The target was a bacterial oxidoreductase of the SgcJ/EcaC family.

Target sequence: MSDARAVALIVEVETAWNSHDMERFAACFAADADFVNVGGWWWRGRDEIQENHAILHLTSFKGSVMDIQLAALKVVVPEVFVLHVKWRMTGHGKSGVESTTDPRHGIWSWVVRDRGGNLQIVSAQNTETLPMPSDHPLAHLTPR

Starting binder sequence: MNKRLLEYGQELNEQMKEYFAEEFGVDPDLDGEELVEAIVEKLEEDFPDPEEVALDIFDRVLSF

Predicted structure:
């Protein structure tokens, strides 16, 4: 598994998100994939992943722009990898604001399976960096 | 009602409507907009800003 193949998967996920095409987004996942969102909600299977992300992209994320960067690649066995990706989002809805320029950030961890050159995400777990007021003592700290 | 709450009411799928109806003790046969209105009404009992609270709940559950 090369970084180039990992980056290609990341680009496909990012492109699907930024096109707001949740059928294309969900196609990056295995049919029986697990998706756990930043709030701990667990969506089971590609169909639930698609349907619930479609709600998001018709509501709070319809103006969103996502940037996803490879942070780490781990080869567990030849056909199974763990990708840690950093994401940054703007243009989402927040409180009474339909589209904010204030960014959200986080780390998304994907377990990826290679089936004959076809990469599919079989498990995705998302952790959002907690927002802090600019005057909070920890506001300057960057997770390592 | 807040625009994003109206959008949630229009877009919630049956699984999510059943989930929220159960959690808030409202009629699961309501259409999505009526369901959201009923949830806001329940929240009025405990919160002075029930639409904002409902919005935060929906945004938190329906995230990525």
């Amino acid at each position: 598994m090369s970084d180039a193949r990992a980056v290609a998967l990341i680009v496909e996920v990012e492109t699907a998100w930024n096109s707001h095409d949740m059928e294309r987004f969900a196609a990056c996942f295995a049919a029986d994939a697990d998706f756990v969102n930043v709030g701990g909600w667990w969506w089971r299977g590609r169909d639930e992943i698609q349907e619930n992300h479609a709600i998001l992209h018709l509501t709070s994320f319809k103006g969103s722009v996502m940037d996803i960067q490879l942070a780490a690649l781990k080869v567990v066995v030849p056909e199974v990898f763990v990708l840690h990706v950093k994401w940054r989002m703007t243009g989402h809805g927040k409180s009474g604001v339909e589209s904010t320029t204030d960014p959200r950030h986080g780390i998304w961890s994907w377990v990826v399976r290679d089936r004959g050159g076809n990469l599919q995400i079989v498990s995705a777990q998302n952790t959002e960096t907690l927002p802090m007021p600019s005057d909070h003592p920890l506001a300057h700290l960057t997770p390592r | 009602m807040n625009k994003r709450l109206l959008e949630y009411g229009q877009e919630l799928n049956e699984q999510m409507k059943e989930y929220f109806a159960e959690e808030f003790g409202v009629d699961p046969d309501l259409d999505g907009e009526e369901l959201v209105e009923a949830i806001v009404e329940k929240l009025e009992e405990d919160f002075p800003d029930p639409e904002e609270v409902a919005l935060d709940i929906f945004d938190r559950v329906l995230s990525f």

Every structure and binding outcome described here was predicted by computation, and none was measured.

The first mutant combined D59L and F64Y. Binder D59, in helix 4, had only grazed target S60, whereas the C-terminal F64 sat among target W17, F61, M66, W87, M89 and W108, with its backbone hydrogen-bonded to N126. I read the pair as a large loss for predicted binding. No reliable pose emerged. A hydroxyl may have been unwelcome in so hydrophobic a pocket, although D59L could also have contributed.

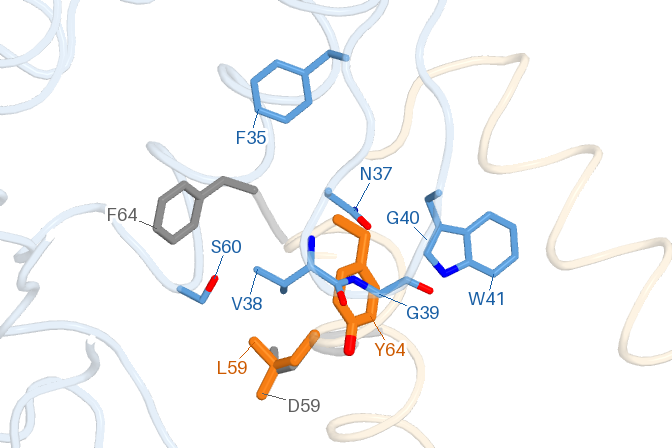
F64Y and D59L, laid onto the earlier design's pose near target F35, N37, W41 and S60, with old side chains gray, new ones orange and target residues blue. In every panel, a dashed line is a polar contact in that particular model; the text goes by what most predictions agree on, which may be fewer bonds.

V61W changed a binder valine that lay against target W41 and made a backbone hydrogen bond to N37. Predicted binding strength was lower than for the starting design. The mutant could not be placed with confidence, perhaps because an indole was too bulky for the space beside W41.

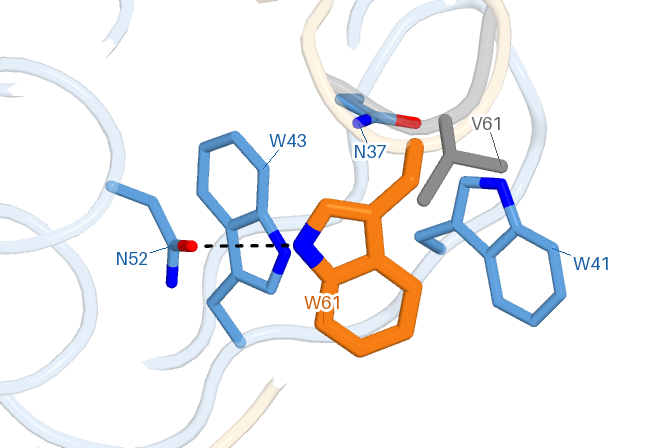
V61W with target N37, W41, W43 and N52.

E11Y replaced a helix 1 glutamate that rested on target L58 and T59. The sequence containing it was predicted to bind much more tightly and became the best design so far. The tyrosine touched the same residues, and its ring probably suited their nonpolar surfaces better than a carboxylate had. Binder Q15, M16 and L62 also settled against target W41, while binder K3 lost its salt bridge to target E98.

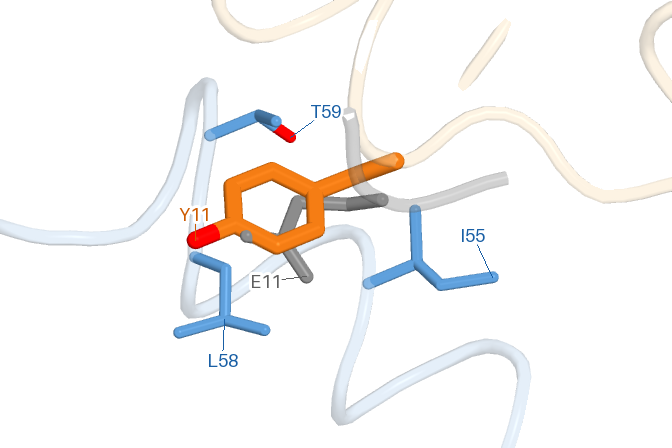
E11Y with target I55, L58 and T59.

S63N altered a binder loop serine that hydrogen-bonded to target R104 and, through its backbone, to N37. With this mutation, the modelled binder appeared to hold the target far less tightly. The asparagine kept both bonds and reached target V38, but binder Q15 and L62 left target W41, and binder N13 lost its bond to target N52. The larger side chain may have shifted the binder's seating.

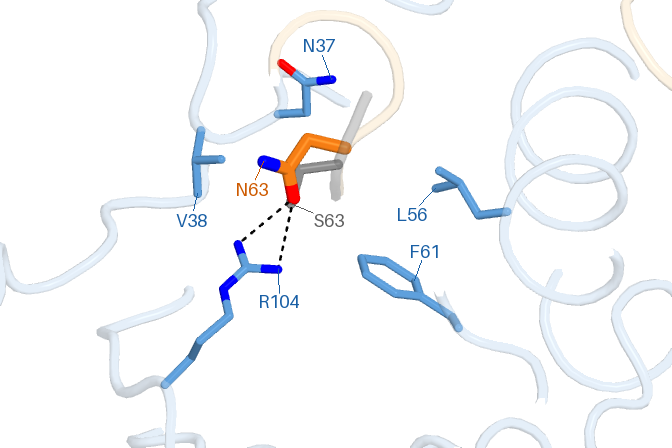
S63N with target N37, V38 and R104.

Y8K exchanged a helix 1 tyrosine that leaned on target T59. The computed outlook for binding was strongly negative. No dependable pose was found, suggesting that a flexible, charged chain could not stand in for the ring, either against the target or within the binder's own fold.

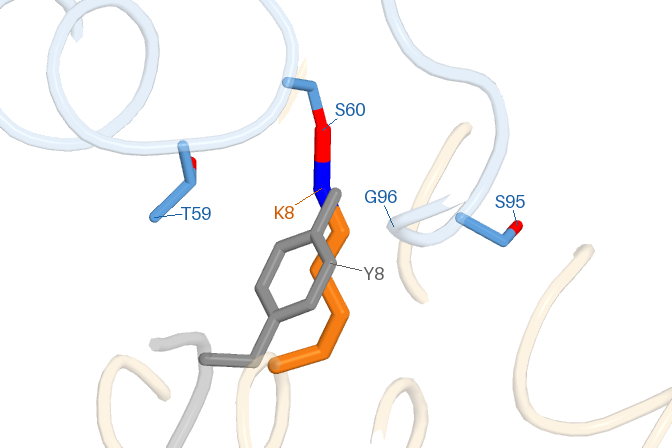
Y8K with target T59, S60, S95 and G96.

Y11Q put glutamine in place of the binder tyrosine lying on target L58 and T59. As I saw it, this was a major loss for predicted binding. The complex had no convincing pose. Since glutamine resembles the original glutamate without its charge, the earlier gain probably came from the ring itself more than from removing an acid.

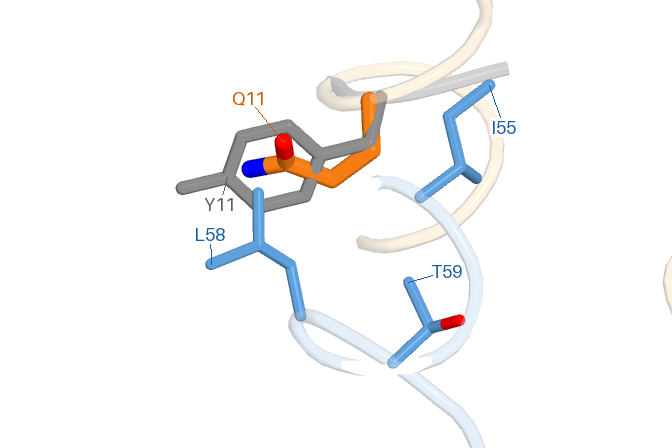
Y11Q with target I55, L58 and T59.

N2Y and D56E changed binder residues near the N-terminus and in helix 4, neither of which had a steady target contact. Predicted binding strength was higher than for the best design so far, and both were carried forward. Y2 lay on target G96, while E56 touched and hydrogen-bonded to target S95. Binder R4 gained bonds to the target backbone at S95 and V97 and a salt bridge to E98, although binder M16 and L62 left target W41. Longer side chains seemed to bring this target loop within reach, but the credit could not be divided.

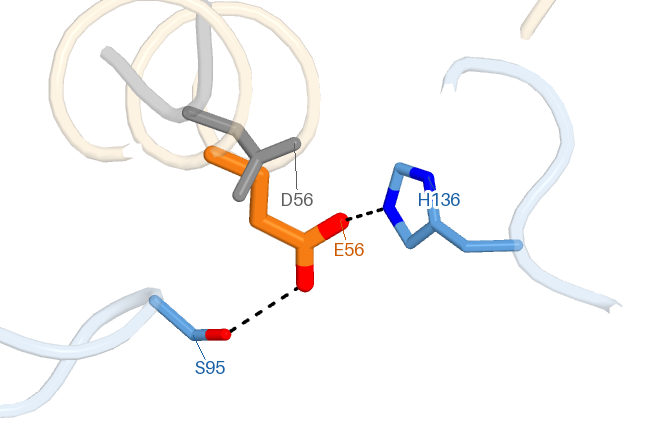
D56E with target S95 and H136.

Y19D replaced a helix 2 tyrosine that packed against target W41. This sequence was predicted to bind much more loosely. The aspartate made no lasting contact, and binder Q15 also came away from W41. A short, charged side chain was presumably a poor substitute for an aromatic partner to the tryptophan.

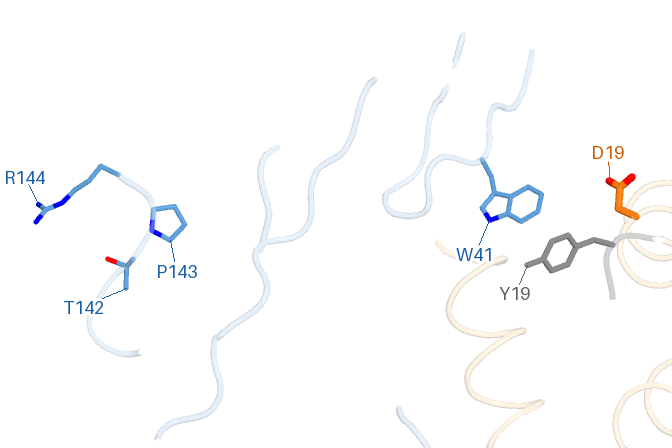
Y19D with target W41, T142, P143 and R144.

Y11R substituted the binder tyrosine that now rested on target L58. With arginine there, the binder appeared in the prediction to bind far less tightly. Its pose was uncertain. Length and a flat, charged tip apparently did not reproduce what an aromatic ring offered the leucine.

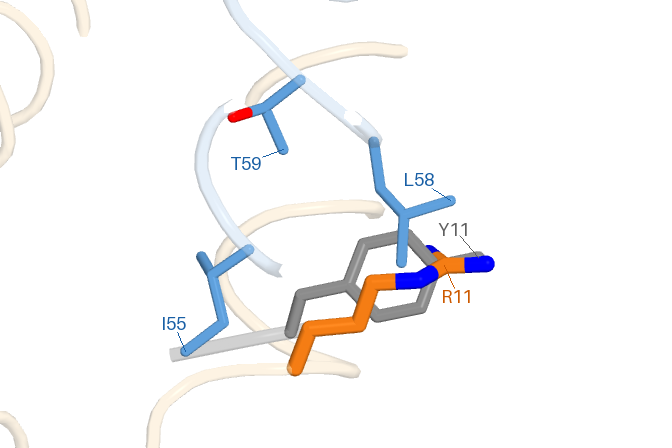
Y11R with target I55, L58 and T59.

R4A and S63E were made together. Binder R4 had touched target T59, S60 and G93, bonded to the backbone of S95 and V97, and paired with E98, while binder S63 bonded to target N37 and R104. The predicted binding outlook was sharply negative. A4 merely brushed target G96, and binder Y2 lost its contact there. E63 formed a salt bridge with target R104 but came close to the like charge of E128. Either the loss of the arginine's network or the larger, acidic residue at 63 could have been responsible.

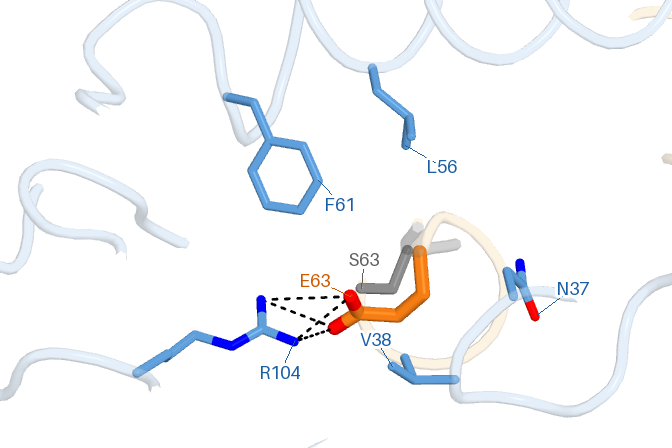
S63E with target N37, V38 and R104.

Q15N and E56D each shortened a binder side chain by one methylene. Q15 had lain against target W41, and E56 had touched and hydrogen-bonded to target S95. I took the pair to be a loss for predicted binding. Neither new residue held a steady contact, so reach may have mattered at either site or both.

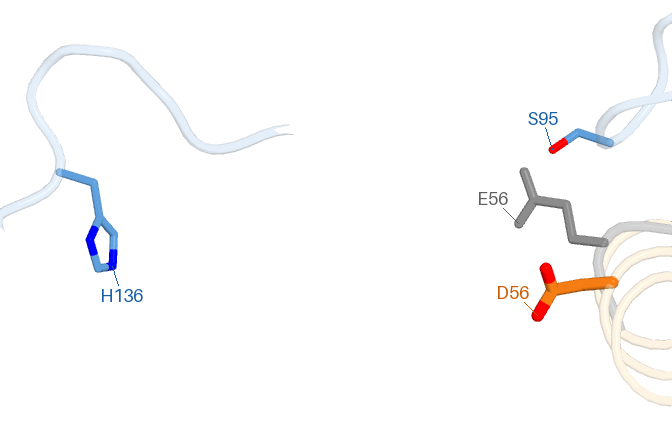
E56D with target S95 and H136.

E7R reversed the charge of a helix 1 glutamate that formed a salt bridge with target K62 but lay near target E98. Modelled binding strength rose, and this mutant became the best design so far. The arginine paired with E98, packed along K62 and hydrogen-bonded to the backbone of target L58, while binder L62 returned to target W41. It probably helped by turning a repulsion into an attraction and adding a backbone bond.

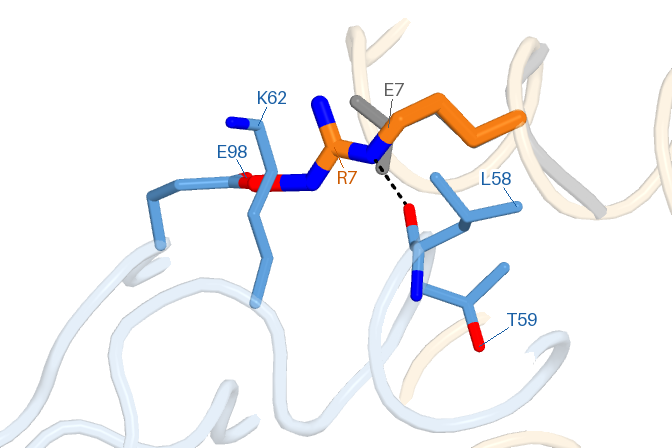
E7R with target L58, T59, K62 and E98.

Y8F and E56D altered the binder tyrosine on target T59 and the glutamate bonded to target S95. The sequence containing both was expected to bind much more loosely. It gave no trustworthy pose. E56D had been part of a milder loss before, which cast suspicion on the missing hydroxyl of Y8, but the contacts showed no role for that group and the mutation was not isolated.

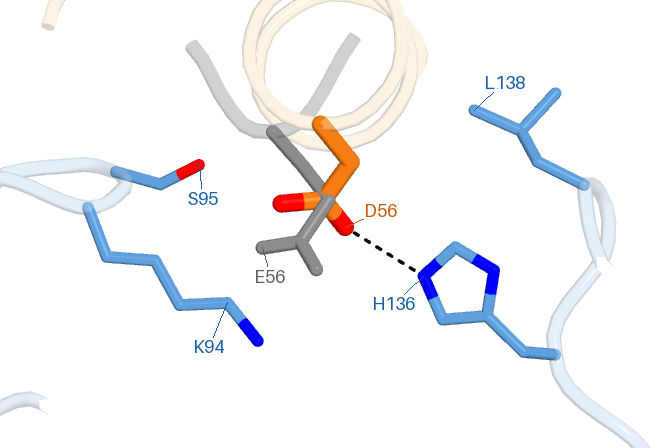
E56D with target K94, S95, H136 and L138.

Q15D and I57F changed the binder glutamine on target W41 and a helix 4 isoleucine with no steady target contact. With these mutations, predicted binding was far weaker. No pose could be assigned confidently. Aspartate may have suited the tryptophan poorly, or phenylalanine may have disturbed the binder's own packing.

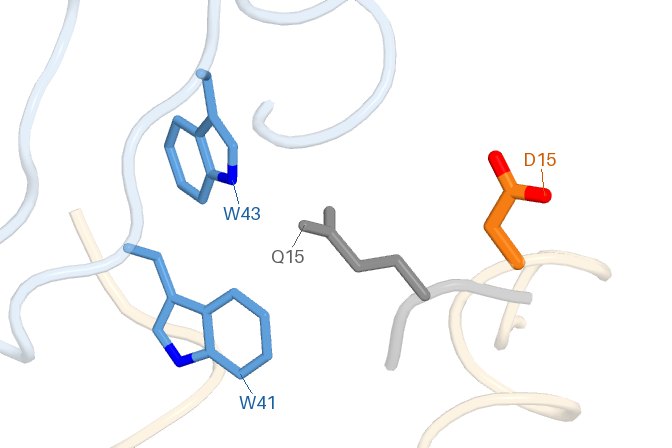
Q15D with target W41 and W43.

Y2Q replaced the binder tyrosine lying on target G96. The computed binding outlook was strongly negative. Glutamine scarcely reached G96, and farther away binder Q15 and L62 left target W41 and binder N13 lost its bond to target N52. Glycine leaves the backbone exposed, and a flat ring resting there may have steadied the whole interface.

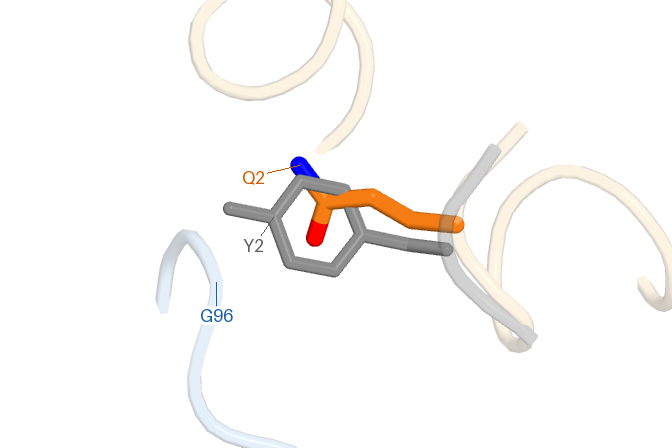
Y2Q with target G96.

Q15D was next paired with E56D, changing the binder residues that met target W41 and S95, respectively. To my reading, this was a loss for predicted binding. D15 had no stable contact and binder L62 also left W41, but this time D56 touched S95 and bonded to both its side chain and its backbone. That pointed tentatively to position 15. The loss was also milder than with Q15D and I57F, hinting that I57F had done harm of its own.

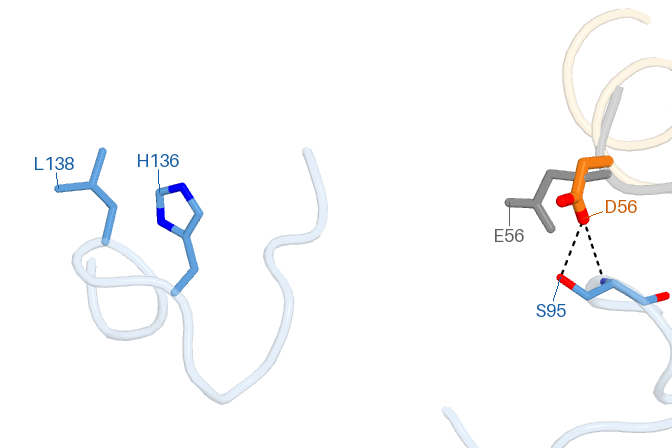
E56D with target S95, H136 and L138.

E52K and V61T both fell in helix 4. Binder E52 had touched target S95 and G96 and bonded to the G96 backbone, and binder V61 lay against target W41. Predicted binding strength exceeded that of the best design so far, and both mutations were kept. K52 retained only the S95 contact and T61 hardly met W41, while binder F64 gained a contact with target F35. The mutated residues' contacts did not explain the gain. A better-seated F64, or a more positive charge near the loop bearing target E98, may have contributed.

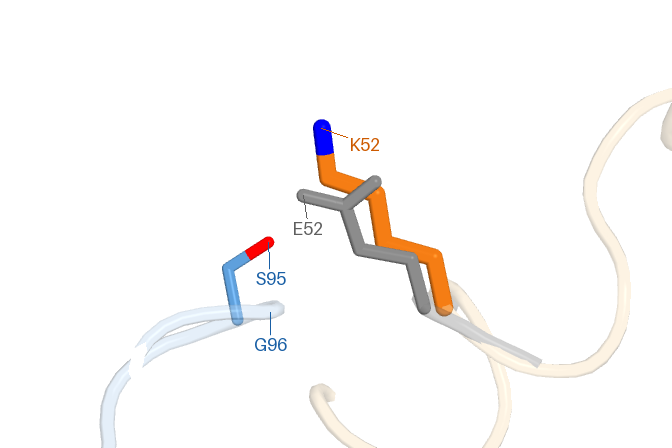
E52K with target S95 and G96.

Y11A cut back the binder tyrosine on target L58 to a methyl group. This sequence was predicted to bind much more loosely. Alanine only skimmed target I55, and binder F64 lost its contact with target F35. Like the results for glutamate, glutamine and arginine, this suggested that the site favored a broad aromatic surface.

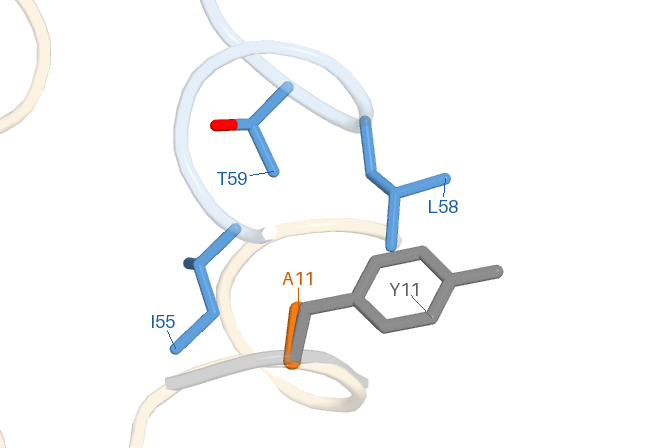
Y11A with target I55, L58 and T59.

The best design overall carried N2Y, E7R, E11Y, E52K, D56E and V61T. It had a confidently modelled interface and was predicted to bind far better than the starting design.

Final binder sequence: MYKRLLRYGQYLNEQMKEYFAEEFGVDPDLDGEELVEAIVEKLEEDFPDPEKVALEIFDRTLSF

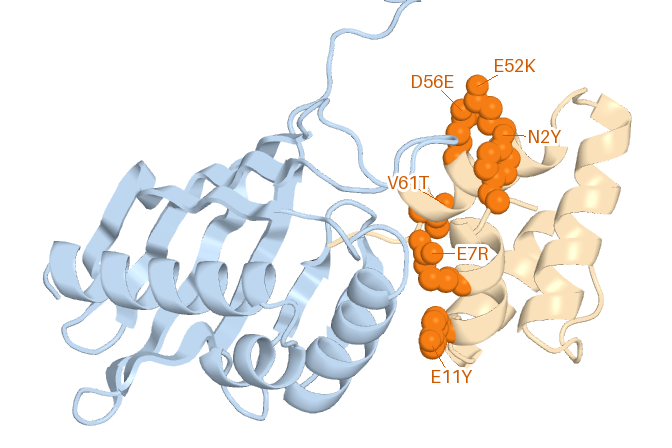
The whole final complex, with the target pale blue, the binder pale orange and the side chains that differ from the start as orange spheres.

Taken together, the predictions favored a binder with aromatic side chains at several separate sites. Binder F64 filled the hydrophobic pocket formed by target W17, F35, F61, M66, W87, M89 and W108, although its contribution was never tested alone. Single mutations supported tyrosine at binder position 11 on target L58, at 8 on T59, at 19 on W41 and at 2 on G96. Binder Q15, M16 and L62 also gathered around target W41, and several mutants with weaker predicted binding lost some of that packing.

At the polar sites, the predictions favored long side chains that could reach the target's 93–98 loop. Arginine at binder position 7 paired with target E98 and bonded to the L58 backbone. Binder R4, also paired with E98, and binder E56, bonded to target S95, fitted the same picture, though they were changed only in combination. Binder position 63 did best as a small serine bonded to target N37 and R104, and K52 and T61 were supported only as a pair.

The predictions argued against replacing the tyrosines with the small, polar or charged residues tried, placing tryptophan at binder position 61 or enlarging position 63, and less firmly against shortening Q15. They also warned against judging a mutation by its local contacts alone, since a new bond or closer packing could accompany weaker predicted binding when contacts elsewhere gave way.